Antibody recognition of a polar helix and loop on a winged helix-turn-helix regulator

A surface rich in hydroxyls, amides, charges and exposed backbone poses a chemical problem: water already satisfies these groups, and a binder must compensate for the water it displaces. The target here, a winged helix-turn-helix transcriptional regulator from Haloarculaceae, presents such a surface to an antibody Fv. All structures and effects described are computed, and none rests on a binding measurement.

The target sequence is: MSVKQSSISSEWSYENIISLFRKSDEPVLTAPEVADVFGVSTQAANYRLKNLIDRGELKRKQVGGAAVVYWIPRT

The starting design is: VH: QVQLVQSGSEVKKPGASVTVSCKASGYTFTDNDIHWVRQAPGQGLEWIGWIRPKRGRVNYGQKFEDRVSMTRETSISTAYMELRSLRSDDTAVYYCLTDIEYEDYIPFYWGQGTLVTVSS VL: DIQMTQSPSTLSASVGDRVTITCRASQTIDNYLAWYQQKPGKAPNILIYKASTLLNGVPARFSGGGSGTEFTLTISGLQPDDFATYYCQQQVDDPLTFGQGTKVEIK

The prefixes H: and L: mark the binder's heavy and light chains, and unprefixed residues belong to the target. Numbering is sequential along each chain, not by an antibody scheme. The site centres on the Gly39 to Ser41 loop and the following helix, which bears Thr42, Gln43, Asn46, Tyr47 and Lys50. The starting design is the initial running best.

The first candidate combines H:Arg57Ile and H:Glu103Asp. In CDR-H2 the arginine hydrogen-bonds to the Asp36 backbone, while the CDR-H3 glutamate grazes Arg60, Gln62 and Val68. Carrying both, the binder is essentially unchanged in predicted binding, and the running best stays. The isoleucine rests on Gln5 and the aspartate brushes Asn46 and Arg60. New contacts with Ser2 and Lys4 may offset the lost hydrogen bond.

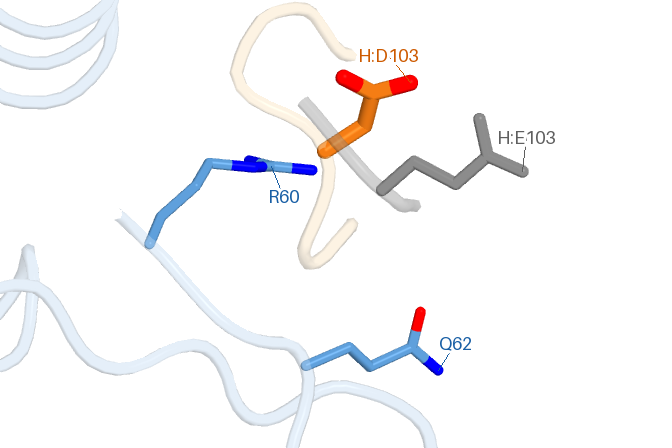
H:Glu103Asp near Arg60 and Gln62, with the old side chain gray, the new one orange and target residues blue. Only one of the repeated predictions is pictured each time, with dashes for its possible hydrogen bonds; only those that persist from model to model count as bonds in the text.

H:Arg57Trp replaces the same arginine, alongside L:Tyr32Ile, where the CDR-L1 tyrosine lies against Tyr47. In this model, the pair appears to leave the binder worse at binding the target. No reliable pose emerges, so explanations are conjectural: tryptophan may be too bulky, or isoleucine a poor replacement for an aromatic face.

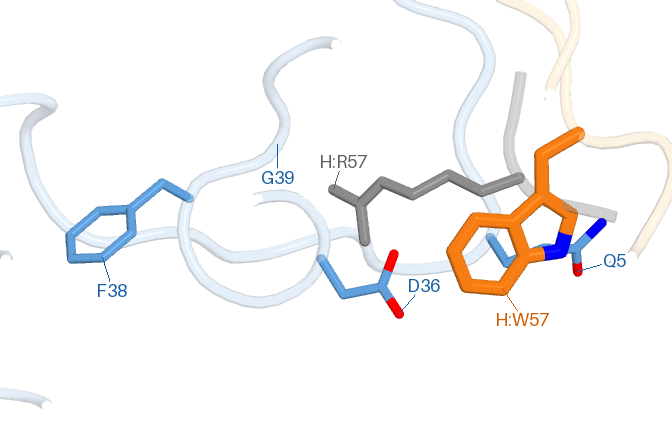
H:Arg57Trp with Gln5, Asp36, Phe38 and Gly39.

Next come H:Asp99Tyr, H:Phe108Leu and L:Val92Leu. In CDR-H3 the aspartate skims Thr42 and Gln43 and the phenylalanine leans on Gln43, while the CDR-L3 valine meets Tyr47. For this variant, the predicted strength of binding shrinks. Its placement is uncertain, but altered side-chain shapes could spoil the fit around either Gln43 or Tyr47.

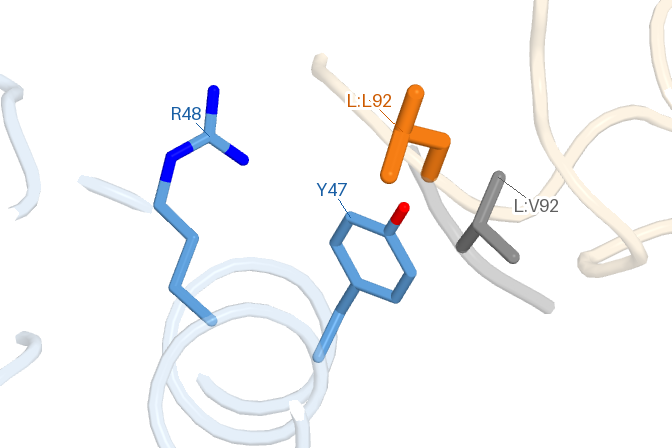
L:Val92Leu beside Tyr47 and Arg48.

H:Arg52Met is paired with L:Val92Tyr, again at the Tyr47 contact. This CDR-H2 arginine touches Ala35, forms a salt bridge with Asp36 and hydrogen-bonds to the Val40 backbone. One would expect the variant, compared with the running best, to bind more weakly. The complex is poorly defined. Methionine offers length without charge or hydrogen-bond donors, although the larger light-chain residue may also be responsible.

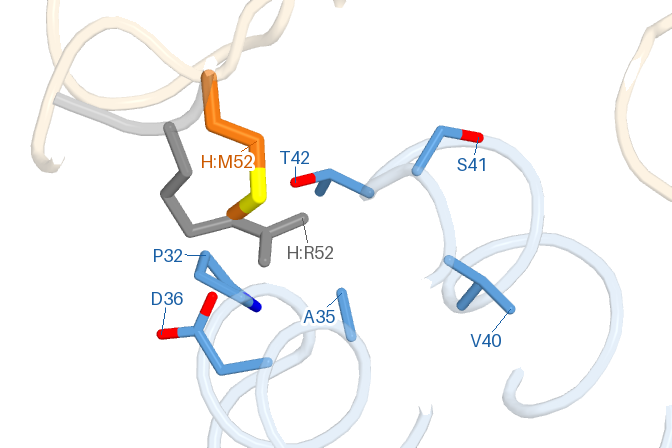
H:Arg52Met with Pro32, Ala35, Asp36 and Val40 to Thr42.

H:Asp104Tyr and H:Tyr105Pro alter CDR-H3 neighbours that respectively press on and graze Lys50. Predicted target binding is about preserved, and the running best is retained. The new tyrosine still lies on Lys50, whereas the proline makes no lasting contact. This contact apparently does not require a negative charge.

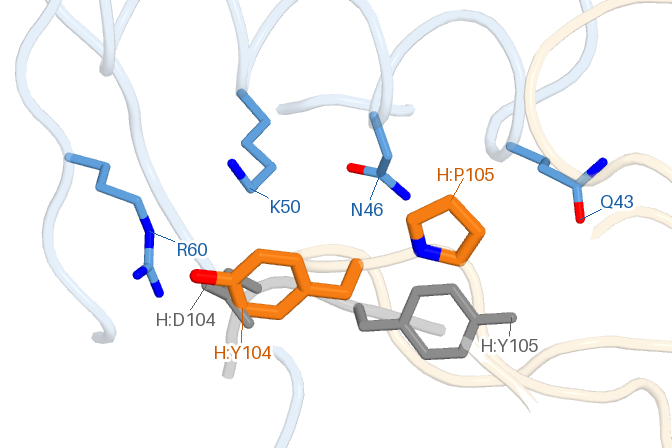
H:Asp104Tyr and H:Tyr105Pro with Gln43, Asn46, Lys50 and Arg60.

H:Asn59Leu and L:Asp94Asn both face the target loop. The CDR-H2 asparagine hydrogen-bonds to the Gly39 backbone, and the CDR-L3 aspartate to the backbone and hydroxyl of Ser41. Carrying these substitutions, the binder is greatly impaired in predicted binding. No dependable pose remains. Leucine cannot hydrogen-bond through its side chain, and asparagine is a weaker acceptor than aspartate, so either could loosen the hold on the loop.

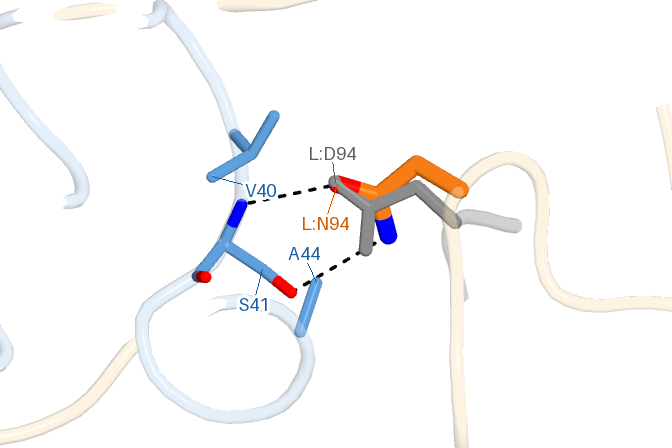
L:Asp94Asn near Val40, Ser41 and Ala44.

Another candidate joins H:Asp33Arg, H:Asp104Ser and L:Asp94Gln. The CDR-H1 aspartate at H:33 hydrogen-bonds to the backbone and side chain of Thr42, and the other two contact Lys50 and Ser41, respectively. In this model, the binder appears much worse at binding, and it cannot be placed with confidence. The first turn of a helix exposes backbone NH groups that suit a carboxylate, so an arginine facing Thr42 is a plausible cause, as is the lost charge at Ser41.

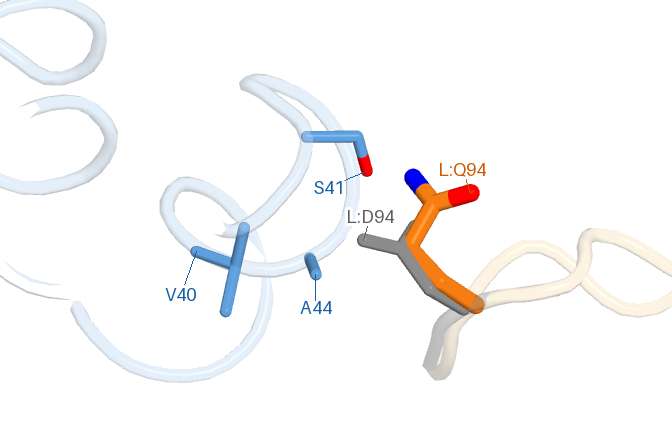
L:Asp94Gln with Val40, Ser41 and Ala44.

H:Ile106Ser and H:Phe108Tyr both lie in CDR-H3. The isoleucine touches Asn46 and hydrogen-bonds through its backbone to Gln43, on which the phenylalanine rests. For this variant, the predicted strength of binding grows, and it becomes the running best. The serine has no steady contact, but the tyrosine hydrogen-bonds to Gln43. H:Tyr102 now lies against Thr42 and Gln43, and H:Arg52 trades its Ala35 contact for a hydrogen bond to Thr42. A hydroxyl plausibly suits the glutamine amide, though the serine may contribute by letting the loop resettle.

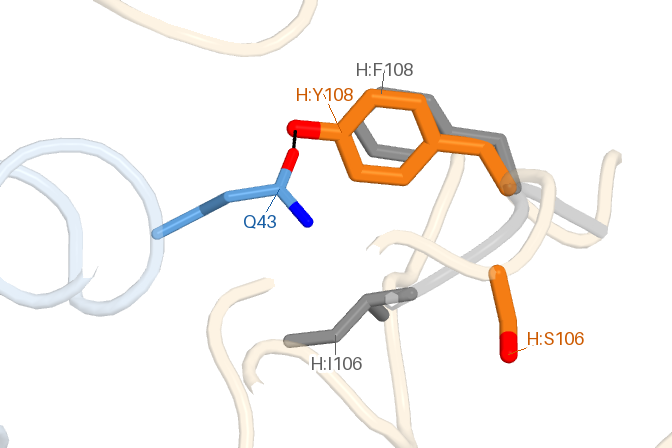
H:Phe108Tyr and H:Ile106Ser with Gln43.

On this background, H:Asp33Asn, H:Asn59Leu and L:Asp30Tyr replace residues that contact, in turn, Ser41 and Thr42, the Gly39 backbone, and Tyr47. One would expect the variant to bind far more weakly than the running best. Its pose is unresolved. Weaker hydrogen bonding around the start of the helix and crowding at Tyr47 are both possible.

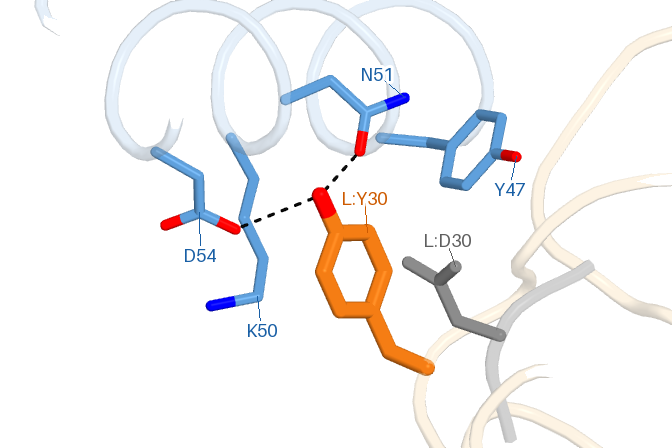
L:Asp30Tyr with Tyr47, Lys50, Asn51 and Asp54.

H:Arg57Ile returns, now with L:Asp30Ser. The arginine lies on Asp36 and hydrogen-bonds to its backbone, and the CDR-L1 aspartate abuts Tyr47. Predicted target binding is enhanced, and both substitutions are carried forward. The isoleucine keeps the packing on Asp36, while the serine only brushes Tyr47. H:Asp99 reaches Gln43, and H:Tyr105 gains Asn46 and a hydrogen bond to the Gln43 backbone, although L:Asp93 loses one to Trp12. Since H:Arg57Ile earlier featured in a neutral pair, the gain may depend on the serine or on the remodelled CDR-H3.

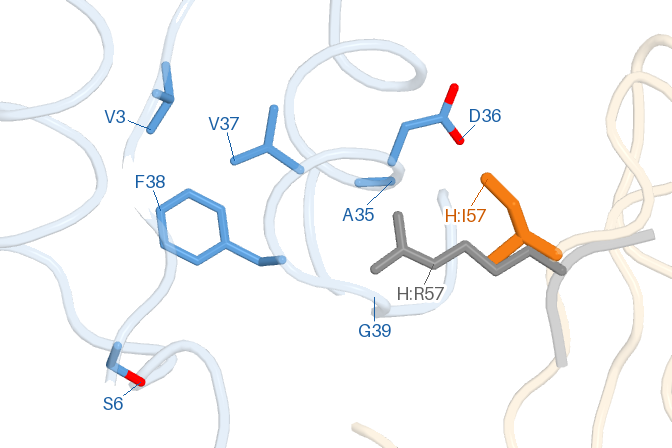
H:Arg57Ile with Val3, Ser6 and Ala35 to Gly39.

H:Tyr108Asp and L:Val92Ile change the partners of Gln43 and Tyr47, respectively. Carrying them, the binder is severely impaired in predicted binding. No convincing arrangement is found. Aspartate probably lacks the reach and flat surface that tyrosine offers Gln43, and even isoleucine's extra carbon may crowd Tyr47.

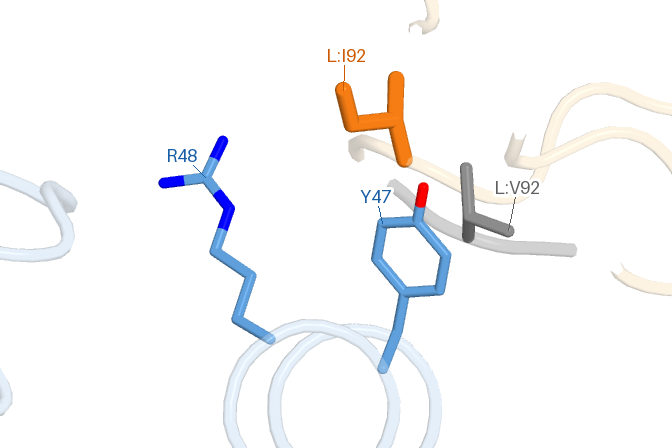
L:Val92Ile beside Tyr47 and Arg48.

H:Lys54Ser in CDR-H2 and H:Glu101Asn in CDR-H3 replace residues with no persistent target contact in the running best. In this model, they appear to leave the binder no better or worse at binding, and they are not kept. Neither new residue engages the target, which probably explains the tolerance, though H:Tyr105 slips off Asn46.

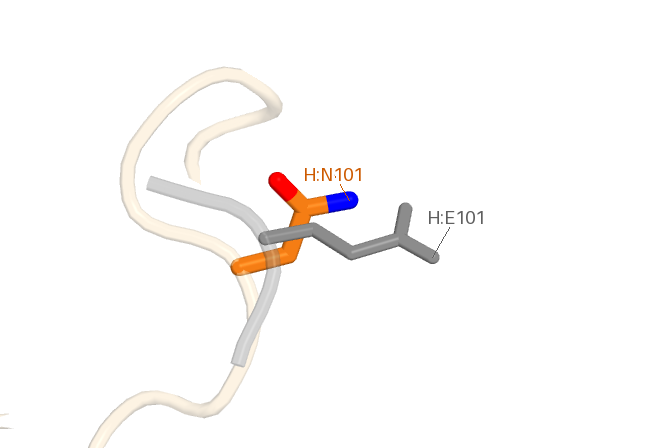
H:Glu101Asn, with no target residue close enough to be drawn.

H:Tyr108Lys accompanies L:Ile29Val and L:Tyr32Ile. The heavy-chain tyrosine holds Gln43, while L:Ile29 skims Tyr47 and L:Tyr32 lies against it. For this variant, the predicted strength of binding shrinks sharply. The pose is indeterminate, but two aromatic rings are gone, and flexible lysine and branched isoleucine are unlikely to reproduce their packing.

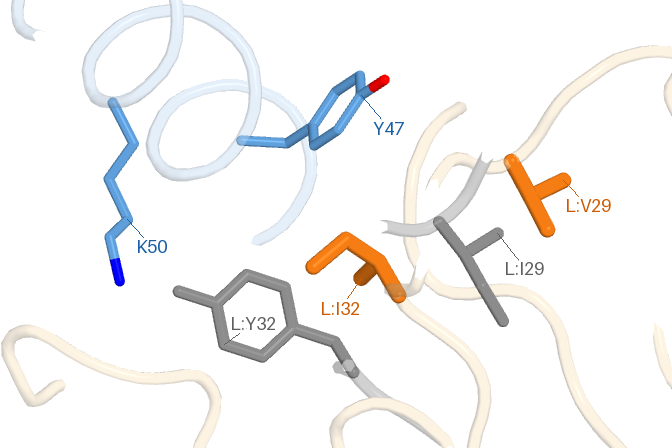
L:Tyr32Ile and L:Ile29Val with Tyr47 and Lys50.

H:Arg52Leu, H:Tyr108Pro and L:Asp94Ser are then combined. The arginine engages Asp36, Val40 and Thr42, the tyrosine Gln43, and the aspartate Ser41. One would expect this variant to bind much more weakly. It yields no trustworthy pose. Each substitution removes or weakens hydrogen bonding, so none can be singled out.

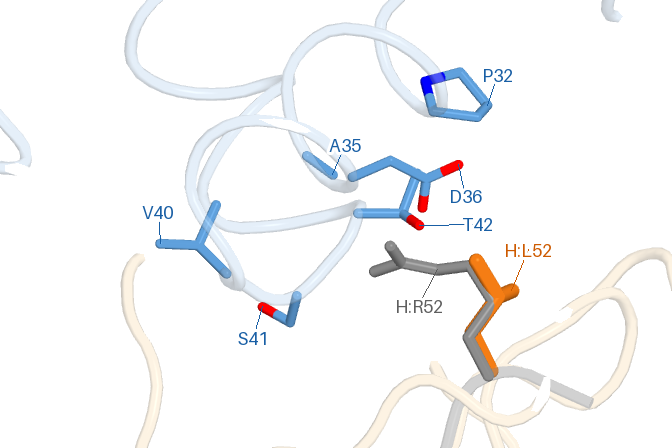
H:Arg52Leu with Pro32, Ala35, Asp36 and Val40 to Thr42.

L:Tyr32Ile, L:Val92Ile and L:Asp94Glu alter two Tyr47 contacts and the partner of Ser41. Predicted target binding is strongly diminished, and the binder has no well-defined position. Glutamate preserves the charge but extends it, so geometry may matter at Ser41. The changes around Tyr47 could equally account for the loss.

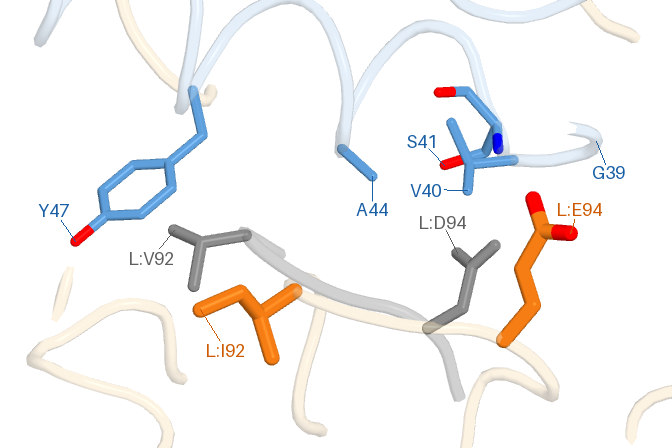
L:Asp94Glu and L:Val92Ile with Gly39 to Ser41, Ala44 and Tyr47.

H:Ile57Arg restores the original residue at the Asp36 contact, and L:Val92Phe replaces the valine against Tyr47. Carrying both, the binder is greatly impaired in predicted binding, with no credible pose. Because earlier running bests accommodate that arginine, suspicion falls mainly on the phenylalanine, which may be too large for the space.

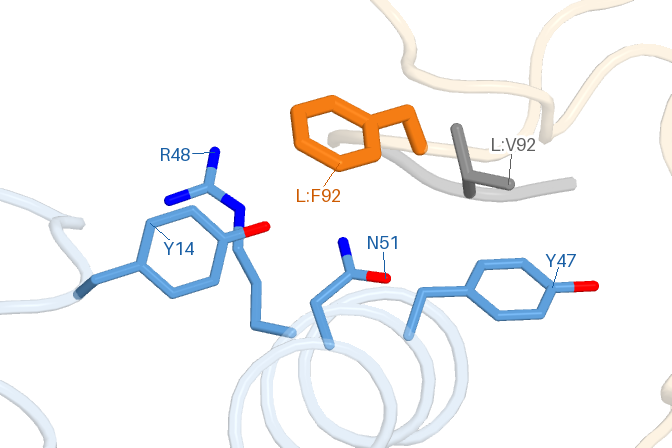
L:Val92Phe with Tyr14, Tyr47, Arg48 and Asn51.

H:Glu103Asp is now tried with H:Asp104Gly and L:Gln91Gly. The glutamate forms a salt bridge with Arg60 and a backbone hydrogen bond to Lys50, the aspartate has no stable contact, and the CDR-L3 glutamine grazes Gln43. In this model, the set appears to leave the binder better at binding, and it becomes the running best. The pose shifts: H:Asp103 settles on Lys50, H:Glu101 takes over Arg60 and touches Asn46, and H:Asp33 also packs against Thr42. The hydrogen bonds from H:Arg52 to Thr42 and from H:Asn59 to Gly39 lapse, as does the H:Asp99 contact with Gln43. The glycines only skim the target and may give the loops room to reseat.

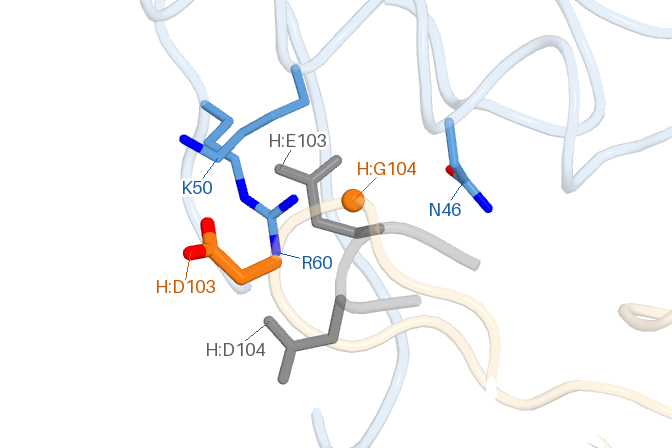
H:Glu103Asp and H:Asp104Gly with Asn46, Lys50 and Arg60.

H:Asp33Asn is paired with L:Leu96Tyr. The aspartate holds the backbone and hydroxyl of Thr42, and the CDR-L3 leucine only brushes Gln43. For this variant, the predicted strength of binding falls steeply. The asparagine touches Ser41 and keeps the backbone hydrogen bond but loses the hydroxyl. The tyrosine packs against Ser41 and Gln43 and hydrogen-bonds to Ser41 and the Ala44 backbone. Meanwhile H:Arg52 releases Val40, H:Ile57 leaves Asp36 and H:Asp103 leaves Lys50. The new contacts apparently do not compensate for those disturbed.

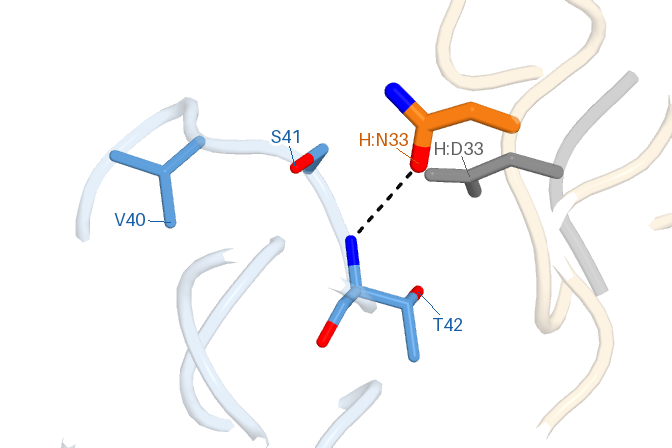
H:Asp33Asn with Val40, Ser41 and Thr42.

The best design overall carries H:Arg57Ile, H:Glu103Asp, H:Asp104Gly, H:Ile106Ser, H:Phe108Tyr, L:Asp30Ser and L:Gln91Gly. It is predicted to bind far better than the starting design, with moderate confidence in the modelled interface.

Its sequence is: VH: QVQLVQSGSEVKKPGASVTVSCKASGYTFTDNDIHWVRQAPGQGLEWIGWIRPKRGIVNYGQKFEDRVSMTRETSISTAYMELRSLRSDDTAVYYCLTDIEYDGYSPYYWGQGTLVTVSS VL: DIQMTQSPSTLSASVGDRVTITCRASQTISNYLAWYQQKPGKAPNILIYKASTLLNGVPARFSGGGSGTEFTLTISGLQPDDFATYYCQQGVDDPLTFGQGTKVEIK

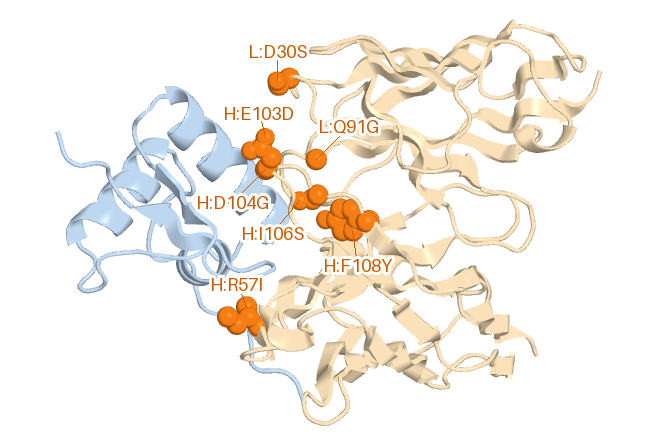
The final complex, with the target pale blue, the binder pale orange and side chains that differ from the start as orange spheres.

The predictions favor short carboxylates at the start of the target helix, with H:Asp33 on Thr42 and L:Asp94 on Ser41. Beside them, H:Arg52 supplies a positive charge for Asp36 and a donor for the Val40 backbone, and H:Trp50 covers Val40 and Ser41. Gln43 appears best served by an aromatic ring with a hydroxyl at H:108, and Tyr47 by an aromatic L:Tyr32 and a compact L:Val92. The favored edges have isoleucine at H:57, small residues at H:104, H:106, L:30 and L:91, and acidic CDR-H3 residues facing Lys50 and Arg60.

The predictions disfavor replacing either anchoring aspartate, even conservatively, making H:52 or H:59 hydrophobic, enlarging L:92, or removing the rings at H:108 and L:32. Because every substitution came with others, these preferences are inferences from recurring patterns, and no individual effect is established.